Binding the Rubripirellula nucleoside diphosphate kinase regulator, one mutation at a time

The target is the regulator of nucleoside diphosphate kinase from Rubripirellula obstinata, possibly a single domain of it. The binder is an antibody Fv, a VH paired with a VL. Every structure and outcome here comes from a prediction model, and none has been tested at the bench.

Target sequence: MLPDIITMNSTIELIDLDRDESETLTLVYPDEASSAEGKLSILSPLGSELLGRRVGESVTLHLLQRETRKRVQKVAFQPERVGAFNL

Starting design: VH: QVQLQESGPGLVKPSETLSLTCTVSGGSVESHFWSWIRQPPGKGLEWIGYILLFVLTEYNPSLKSRVTISVDTAKNQFSLNLNSVTAADTAVYYCARILSISENEYELGPVVDVWGQGTPVTVSS VL: DIVMTQSPLSLPVTPGEPASMSCRSSQSLVNGDGYNLLDWYLQKPGQSPQLLIYLASRRYSGVSDRFSGSGSGTNFTLKISRVEAEDVGVYYCMQLLKLPYTFGPGTKVDIK

Modelled complex:
């Protein structure tokens, strides 16, 4: 159990280091992606950078001649997903 | 092969909201930068803005107070909303993909590599 | 905003002959790594724009080697070595260095 490490179905609070804005996202497989529910696909540019990161780490995306920096503030498990694997 | 198709009403009344949708085929809407670009009749092209879902959204300052670009992952679409339209907003509207080009791990810059067919919108009473 | 200009605005051409057009920016388009962030697009009659040249001089995949781009800083040139009937349309340059991204007014290429 590594609750400070991002795994599939983790709920993550990210802070945009340039705008000082936060958002909460859940890292999911592509078929579960949902913009309305904040469910970020593992195959997206941000999602692929987050898997395996820890609380306190920053990710930097170099896209369109821009540097976008996000820091992992919190990581949590999804209780509903844990229940689904109890077979 | 990514393909883009605009949809929405061709006629909008002044002061109302223009709403357009772009359907993405052959790729995932959450994977790239998506943009709206417009062309008034007999005039050149104007960049409206772009979005990469959950990462970055930017708008042309000339439109920023009235424009919203959003993504709907369930429908694999992205959208344009332009509030309080006037006759000056009459144009053909294009959705497009902005691709970040890389070479040997160096990001070289953006290109607009895929365009929709364009949808004409008239703002008139 | 970076203002883009193009000349000529209208370019009558003869099939089989070369053609040349220019694009000028109000500021240098060179980024921190020395690349010129300028694209060329062709909009054929009744069609959406299509990418021809990026980074001032690189041909996009599938674009004929009759097209070549050159220039640096604030002055750029698009050349067609031998004009074909399918080259008719409006050619736009676009800067992608600074937001908002901006286009030139276009050069309309027509057969004489």
């Amino acid at each position: 159990m590594l609750p400070d490490i991002i795994t599939m179905n983790s709920t993550i609070e990210l802070i945009d280091l340039d705008r000082d804005e936060s958002e909460t996202l859940t890292l999911v497989y592509p078929d579960e992606a949902s913009s309305a529910e904040g469910k970020l696909s593992i195959l997206s540019p941000l999602g692929s950078e987050l898997l395996g990161r820890r609380v306190g780490e920053s990710v930097t995306l170099h896209l369109l001649q821009r540097e976008t920096r996000k820091r992992v503030q919190k990581v949590a498990f999804q209780p509903e997903r844990v229940g689904a694997f109890n077979l | 092969q990514v393909q883009l198709q605009e949809s929405g009403p061709g006629l909008v009344k002044p002061s109302e909201t223009l709403s357009l949708t772009c359907t993405v085929s052959g790729g995932s809407v959450e994977s790239h930068f998506w943009s709206w670009i417009r062309q008034p009749p007999g005039k050149g092209l104007e960049w409206i803005g772009y979005i990469l879902l959950f990462v970055l959204t930017e708008y042309n300052p000339s439109l920023k107070s009235r424009v919203t670009i959003s993504v709907d992952t369930a429908k694999n679409q992205f959208s344009l909303n332009l509030n309080s339209v006037t006759a000056a907003d009459t144009a053909v509207y294009y959705c497009a993909r902005i691709l970040s080009i890389s070479e040997n791990e160096y990001e070289l810059g953006p290109v607009v590599d895929v365009w929709g067919q364009g949808t004409p919108v008239t703002v008139s009473s | 905003d970076i203002v883009m200009t193009q000349s000529p605005l209208s370019l009558p051409v003869t099939p089989g002959e070369p053609a040349s057009m220019s694009c000028r920016s109000s500021q240098s388009l060179v980024n921190g790594d020395g690349y010129n962030l300028l694209d060329w697009y062709l909009q054929k009659p009744g069609q959406s724009p299509q990418l021809l040249i990026y980074l001032a001089s690189r041909r996009y995949s599938g674009v004929s080697d009759r097209f070549s781009g050159s220039g640096s800083g604030t002055n750029f040139t698009l050349k067609i070595s031998r004009v074909e009937a399918e080259d008719v349309g409006v050619y736009y340059c676009m800067q992608l260095l600074k937001l908002p991204y901006t286009f030139g007014p276009g050069t309309k290429v027509d057969i004489k």

Residues are numbered sequentially along each chain. In the starting design VH does most of the work. Its second CDR loop lays a greasy stretch on the target: Leu52 on Pro45, Leu53 on Ser35, Phe54 on Leu25, Gly38 and Leu40, and Val55 on Leu46, Leu61 and Thr68. Nearby, VH Glu58 forms salt bridges with the target's Arg19 and Arg66. VH Phe33, Tyr50 and the third CDR loop gather around target Leu64, while VL adds Asn31 and Leu37 at target Gln65. This design is the first template. Each design below mutates the current template, which changes only when computed binding improves.

1. Problem: VH Ser31, in the first CDR loop, only grazes target Pro45. Can a long, positively charged side chain do more there, as in p.Ser31Lys? Solution: Computed binding goes down, and the template stays as it was. Lys31 finds no lasting contact on the target. VH Leu52 also loses its packing on Pro45, and the backbone hydrogen bond from VH Leu108 to Gln65 disappears. Probably the added charge simply has no partner here.

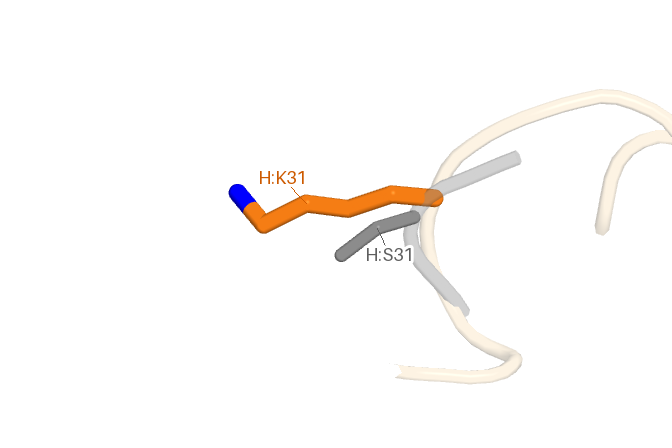
VH p.Ser31Lys, with the old side chain in gray and the new one in orange; no target residue, which would be blue, lies close enough to be drawn. Here and below, any dashes link polar atoms that lie close in one sampled model; the text goes by what most predictions agree on, which may be fewer bonds.

2. Problem: VH Ile98, in the third CDR loop, packs on target Leu64. What if it becomes smaller and more polar, through p.Ile98Thr? Solution: Computed binding goes up, so Thr98 joins the template. Thr98 still packs on Leu64. Elsewhere contacts are lost: VH Glu58 drops its salt bridge with Arg19, and VH Glu107 loses its packing on Leu63 and a hydrogen bond to Gln65. The contacts therefore don't explain the gain.

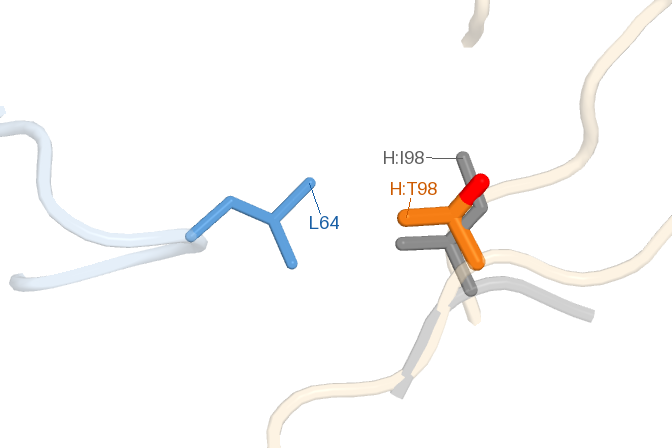
VH p.Ile98Thr beside target Leu64.

3. Problem: VH Glu30 lightly touches target Pro30, Ala33, Ser41, Ser44 and Pro45, and VH Leu108 brushes Gln65. Does removing a charge at one and trimming the other help, as in p.Glu30Gln + p.Leu108Val? Solution: The pair lowers computed binding, and the template is kept. Gln30 touches its surroundings as lightly as Glu30 did. Val108 gains a backbone hydrogen bond to Gln65, and VH Glu107 and VL Asn31 also add contacts to that residue. Nothing in these contacts accounts for the drop.

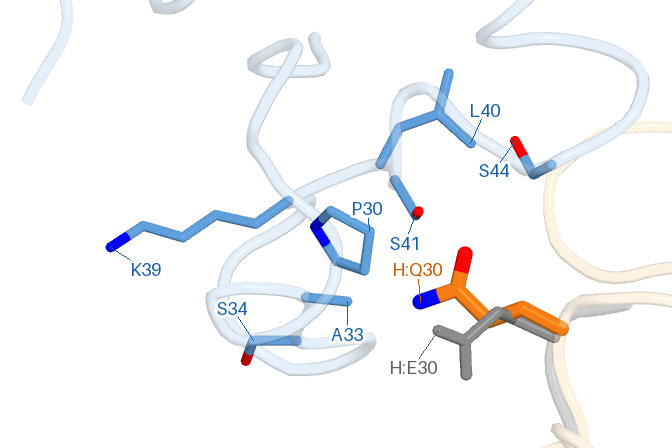
VH p.Glu30Gln near target Pro30, Ala33, Ser34, Lys39, Leu40, Ser41 and Ser44.

4. Problem: VH Phe54, in the second CDR loop, packs on target Leu25, Ser35, Gly38 and Leu40. Can a polar amide take its place, through p.Phe54Gln? Solution: Computed binding goes down sharply, and the template stands. The model no longer places the binder with confidence, so there are no new contacts to read. A likely reason is that glutamine is a poor substitute for an aromatic ring beside two leucines.

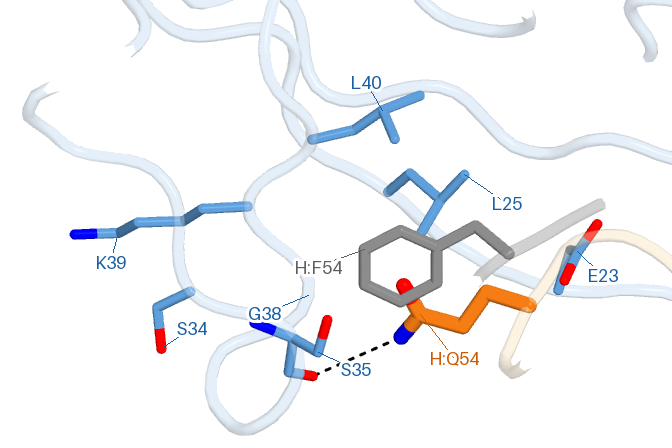
VH p.Phe54Gln near target Glu23, Leu25, Ser34, Ser35, Gly38, Lys39 and Leu40.

5. Problem: VH Phe33 packs on target Leu63 and Leu64, while Glu30 makes its light contacts nearby. How does the first CDR loop fare with two smaller side chains, p.Glu30Asn + p.Phe33Leu? Solution: Computed binding drops a long way, the predicted pose is unreliable, and the template is unchanged. Losing the ring of Phe33 may well matter, but the two mutations cannot be told apart.

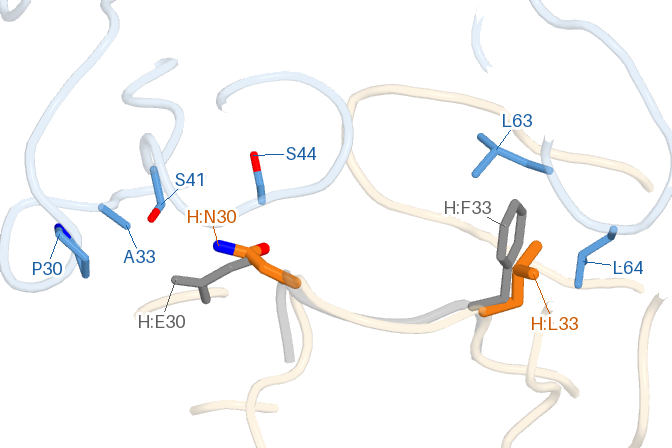
VH p.Glu30Asn + p.Phe33Leu, laid onto the earlier pose, near target Pro30, Ala33, Ser41, Ser44, Leu63 and Leu64.

6. Problem: In the third CDR loop, VH Leu99 skims target Leu64 and VH Pro110 packs on it. What do a negative charge and a different greasy residue do here, as in p.Leu99Asp + p.Pro110Leu? Solution: The result is a large fall in computed binding, with no dependable placement, and the template remains. An acidic group next to a leucine is a plausible cause, though Pro110Leu could share the blame.

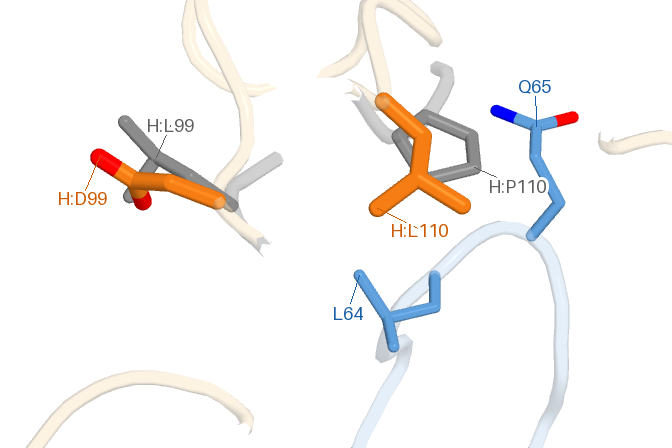
VH p.Leu99Asp + p.Pro110Leu, laid onto the earlier pose, near target Leu64 and Gln65.

7. Problem: VH Leu53 packs on target Ser35, and the side chain of VH Ser100 hydrogen-bonds to the backbone of Leu64. Can the first change shape and the second grow, through p.Leu53Ile + p.Ser100Tyr? Solution: Computed binding goes down heavily, the model cannot settle the complex, and the template holds. Tyrosine is much bulkier than serine and may not fit, but Leu53Ile is just as open to suspicion.

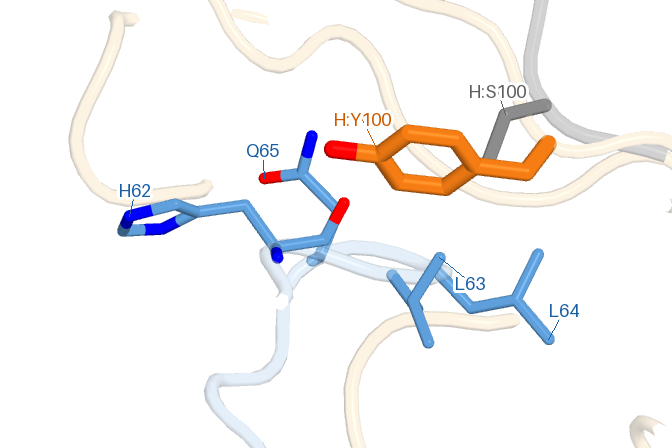
VH p.Ser100Tyr, laid onto the earlier pose, near target His62, Leu63, Leu64 and Gln65.

8. Problem: How much does the size of VH Leu53 matter at target Ser35? The design p.Leu53Ala cuts the side chain down on its own. Solution: It seems to matter a great deal. Computed binding goes far down, confidence in the pose is lost, and the template does not change. Alanine is probably too small to fill the space leucine occupies.

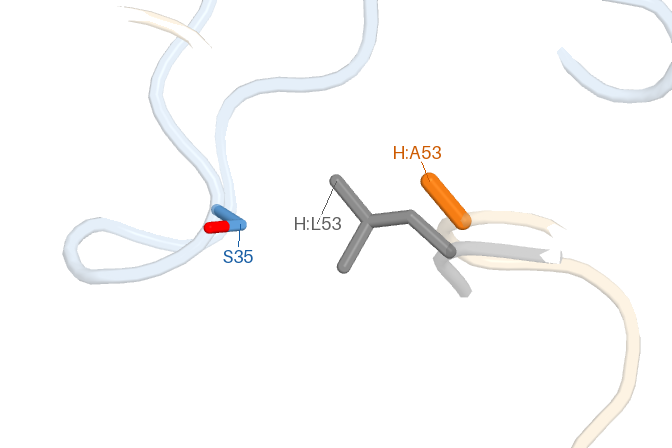
VH p.Leu53Ala beside target Ser35.

9. Problem: VH Leu108 and Gly109 both merely skim target Gln65. Would larger side chains reach further, as in p.Leu108Tyr + p.Gly109Arg? Solution: Computed binding goes down, and the template stays. Tyr108 does reach further, packing on His62 and Leu63 with a backbone hydrogen bond to Gln65, and VH Leu56 now packs on Arg66. Arg109 still only skims Leu64 and Gln65. The cost may lie in VH Glu107, whose side chain loses its hydrogen bonds to the backbone of Leu64 and Gln65.

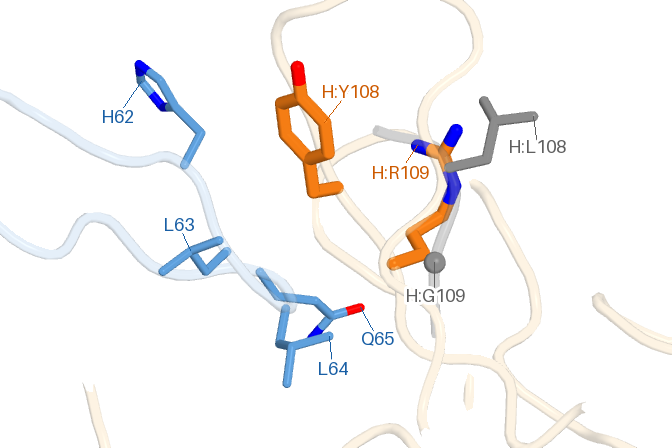
VH p.Leu108Tyr + p.Gly109Arg, with the old binder laid onto the new pose, near target His62, Leu63, Leu64 and Gln65.

10. Problem: The side chain of VH Glu107 hydrogen-bonds to the backbone of target Leu64 and Gln65 and packs on Leu64, which VL Tyr101 just reaches. What follows from reversing the charge and enlarging the ring, with VH p.Glu107Arg + VL p.Tyr101Trp? Solution: Computed binding falls, and the template is retained. Arg107 packs on His62 instead, giving up the hydrogen bonds, which may be the reason. Trp101 does pack on Leu64, and VH Leu56, Glu58 and Ser100 gain contacts with Arg66, Arg19 and Leu63, yet these don't rescue the pair.

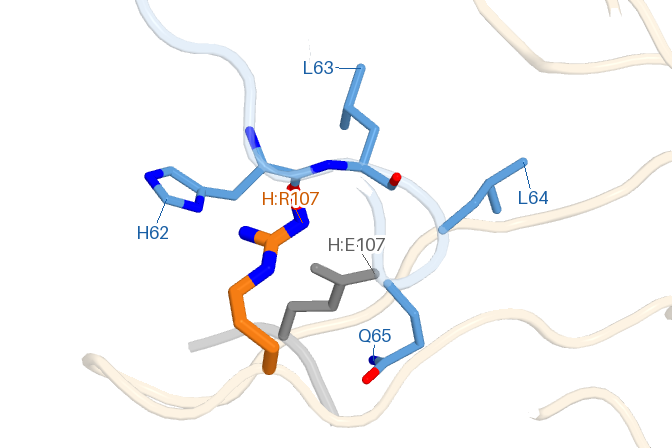
VH p.Glu107Arg near target His62, Leu63, Leu64 and Gln65.

11. Problem: VH Leu53 and Phe54 sit side by side, one on target Ser35, the other on Leu25, Ser35, Gly38 and Leu40. What if one shrinks and the other gains a positive charge, in p.Leu53Ala + p.Phe54Lys? Solution: Computed binding plunges, no trustworthy pose emerges, and the template is untouched. Leu53Ala alone already does this, so the pair says little about Lys54, though a charge seems ill suited to the leucines there.

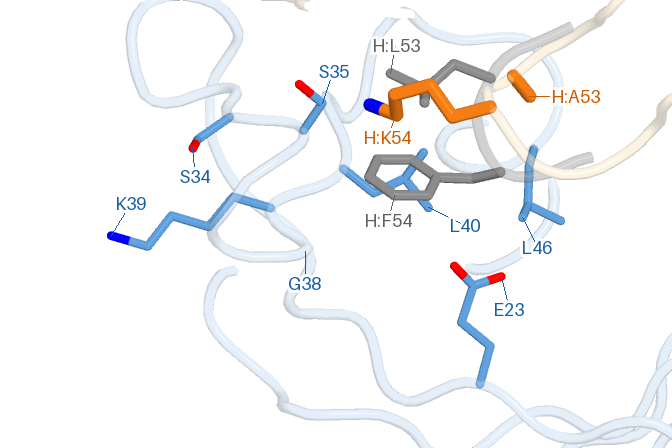
VH p.Leu53Ala + p.Phe54Lys, laid onto the earlier pose, near target Glu23, Ser34, Ser35, Gly38, Lys39, Leu40 and Leu46.

12. Problem: VH Tyr50 packs on target Leu64, and VH Leu56 lightly meets Arg66 and Thr68. Can both be made smaller, as in p.Tyr50Val + p.Leu56Ala? Solution: Computed binding goes down by a wide margin, and the template survives. Val50 only skims Leu64, Ala56 has no lasting contact, and VH Thr98 lets go of Leu64. VH Pro110 gains packing on Gln65. Lost size is the likely trouble, without showing which position matters more.

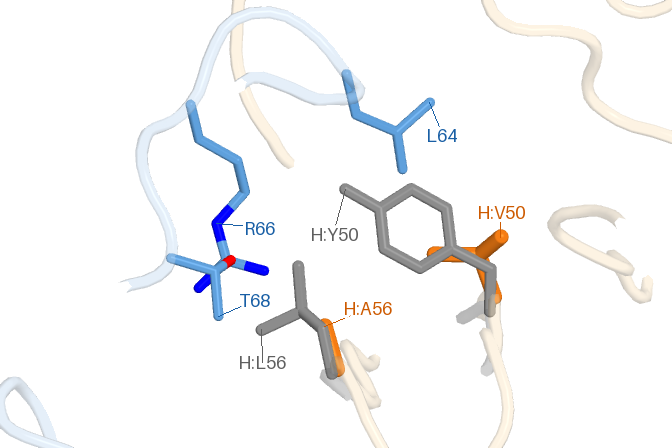
VH p.Tyr50Val + p.Leu56Ala near target Leu64, Arg66 and Thr68.

13. Problem: Does the hydrogen bond from the VH Ser100 side chain to the backbone of target Leu64 earn its keep? The design p.Ser100Gly removes it. Solution: Computed binding hardly moves, so the template keeps Ser100. Gly100 still brushes Leu64. VH Leu108 gains a backbone hydrogen bond to Gln65, while VH Glu107 loses one from its side chain to that residue's backbone. The Ser100 bond is probably worth little, or its loss is offset.

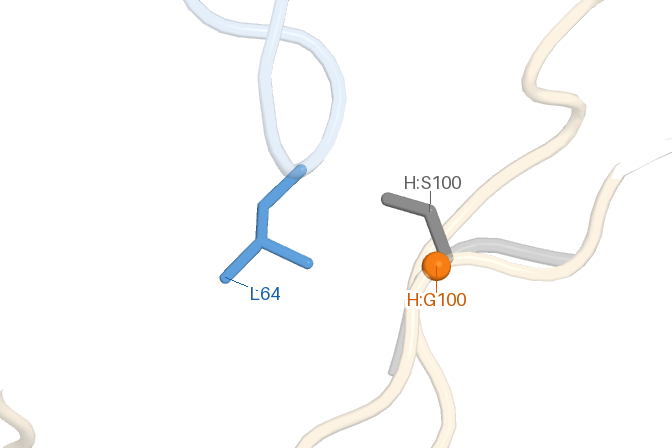
VH p.Ser100Gly beside target Leu64.

14. Problem: Could VH Leu56, light on target Arg66 and Thr68, and VH Ser100, bonded to the backbone of Leu64, both do more if enlarged, as in p.Leu56Phe + p.Ser100Asn? Solution: Computed binding goes down greatly, and the template stays put. Yet Phe56 packs on Arg66 and Thr68, and Asn100 packs on Leu63 and Leu64 while keeping the hydrogen bond. VL Asn31 also packs on Gln65. VH Val55 loses its backbone hydrogen bond to Lys70, perhaps because the added bulk disturbs the fit.

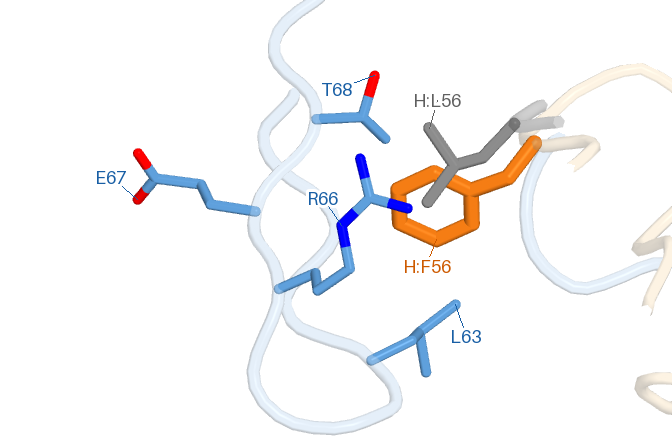
VH p.Leu56Phe near target Leu63, Arg66, Glu67 and Thr68.

15. Problem: VH Leu52 packs on target Pro45, and VH Phe54 on Leu25, Ser35, Gly38 and Leu40. Will a polar ring at one and a smaller greasy residue at the other serve, in p.Leu52His + p.Phe54Leu? Solution: Computed binding collapses, the predicted pose cannot be trusted, and the template persists. Leucine is greasy but lacks the size and ring of phenylalanine, which may count here. Leu52His may contribute as much.

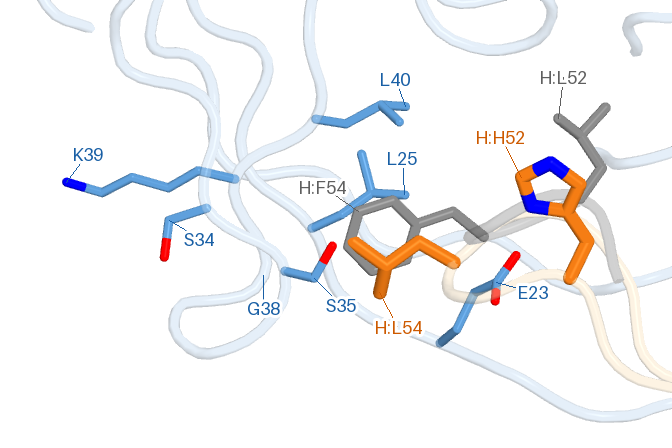
VH p.Leu52His + p.Phe54Leu near target Glu23, Leu25, Ser34, Ser35, Gly38, Lys39 and Leu40.

16. Problem: Can VH Glu107, bonded to the backbone of target Leu64 and Gln65, turn positive if VH Ser100 keeps its hydroxyl group, as in p.Ser100Thr + p.Glu107Arg? Solution: Computed binding goes far down, and the template endures. Thr100 still hydrogen-bonds to the backbone of Leu64. Arg107 packs on His62 and hydrogen-bonds to its backbone, but the bonds Glu107 made are gone, a plausible cause in this pair.

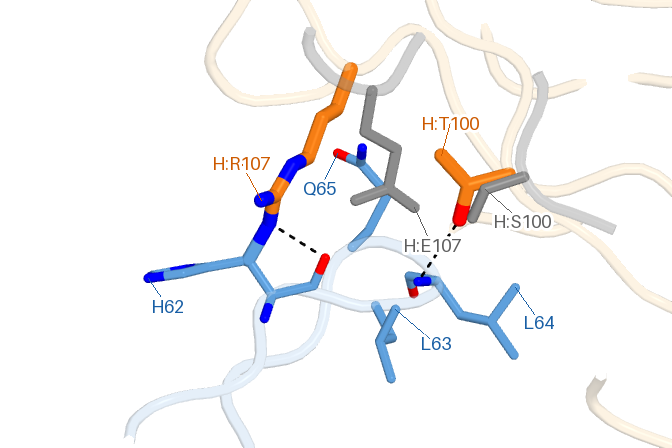
VH p.Ser100Thr + p.Glu107Arg near target His62, Leu63, Leu64 and Gln65.

17. Problem: VH Ser31 brushes target Pro45. Is an uncharged, less polar residue welcome there, through p.Ser31Pro? Solution: Computed binding goes down steeply, and the template is kept. Pro31 has no lasting contact. VH Leu52 again loses its packing on Pro45, and VH Thr73 loses its packing on Ser35, while VH Thr57 gains a backbone hydrogen bond to Arg19. Those two losses may explain part of the fall.

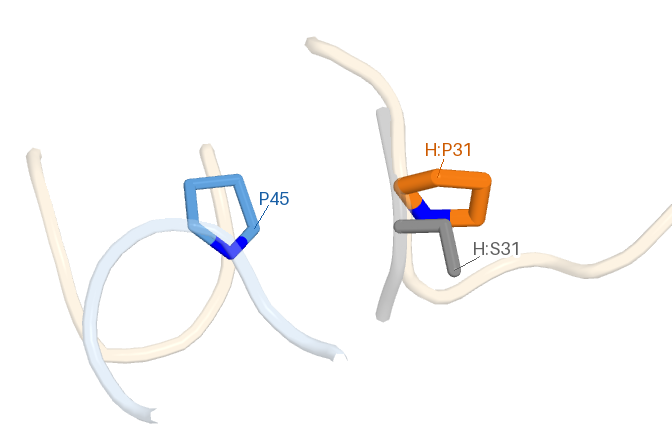
VH p.Ser31Pro beside target Pro45.

18. Problem: VH Glu30 has only light contacts with target Pro30, Ala33, Ser41, Ser44 and Pro45, and VH Leu108 with Gln65. What do a large aromatic and a small polar residue do there, in p.Glu30Trp + p.Leu108Asn? Solution: Computed binding goes up by a large margin, and both mutations enter the template. Trp30 packs on Pro30, Ala33, Ser41, Leu43 and Ser44. Asn108 makes a backbone hydrogen bond to Gln65, and VH Pro110 packs on Gln65. The broad ring of Trp30 likely covers surface that Glu30 only touched, though the share owed to Asn108 is unknown.

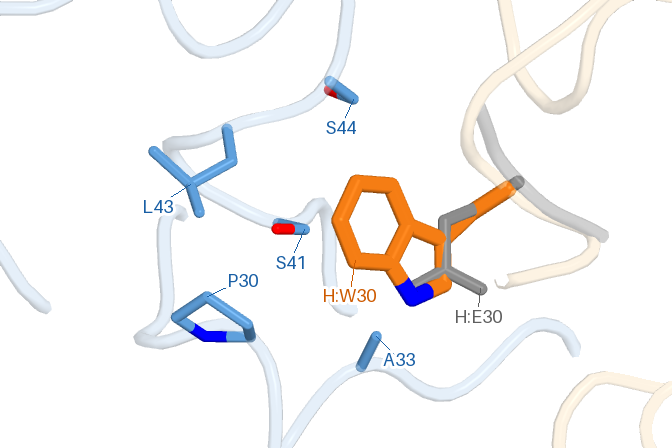
VH p.Glu30Trp near target Pro30, Ala33, Ser41, Leu43 and Ser44.

The best design overall is this last template, with p.Glu30Trp, p.Ile98Thr and p.Leu108Asn, all in VH. Its computed binding is far above that of the starting design, and its predicted interface is confident.

Final design: VH: QVQLQESGPGLVKPSETLSLTCTVSGGSVWSHFWSWIRQPPGKGLEWIGYILLFVLTEYNPSLKSRVTISVDTAKNQFSLNLNSVTAADTAVYYCARTLSISENEYENGPVVDVWGQGTPVTVSS VL: DIVMTQSPLSLPVTPGEPASMSCRSSQSLVNGDGYNLLDWYLQKPGQSPQLLIYLASRRYSGVSDRFSGSGSGTNFTLKISRVEAEDVGVYYCMQLLKLPYTFGPGTKVDIK

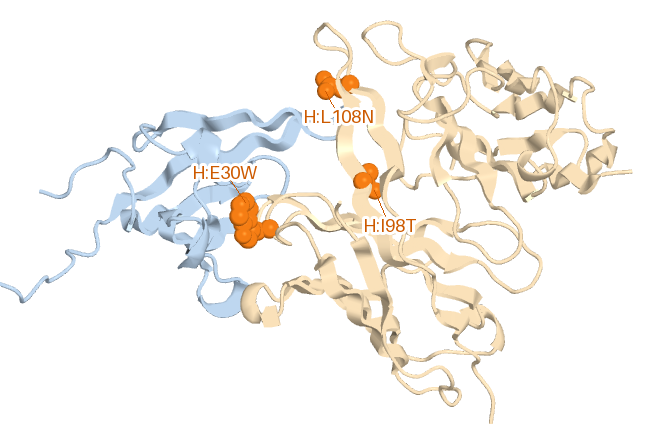
The whole final complex, with the target in pale blue, the binder in pale orange, and the side chains that differ from the start as orange spheres.

What this target wants from a binder

The predictions favor a VH-led interface with a greasy second CDR loop. Leu53 should keep its size, since alanine alone is costly at target Ser35. Position 54 wants phenylalanine against Leu25 and Leu40: glutamine fails there alone, and lysine and leucine fail in pairs. Leu52, Phe33 and Tyr50 look worth keeping on Pro45, Leu63 and Leu64, though they were changed only alongside other residues.

Position 30 appears to want a broad aromatic over Pro30, Ala33 and Leu43, as the small polar replacements did not help in their pairs. At position 31, serine is best left alone. Position 98 tolerates, and even prefers, threonine on Leu64. Position 100 accepts glycine, while its larger replacements fell only in company. Arginine at 107 is best avoided, although both tests were paired and Glu107 has no notable contact in the final design. At 108, asparagine is promising but unproven by itself.

Above all, extra contacts are no guarantee of better computed binding: several designs gained them and still fell.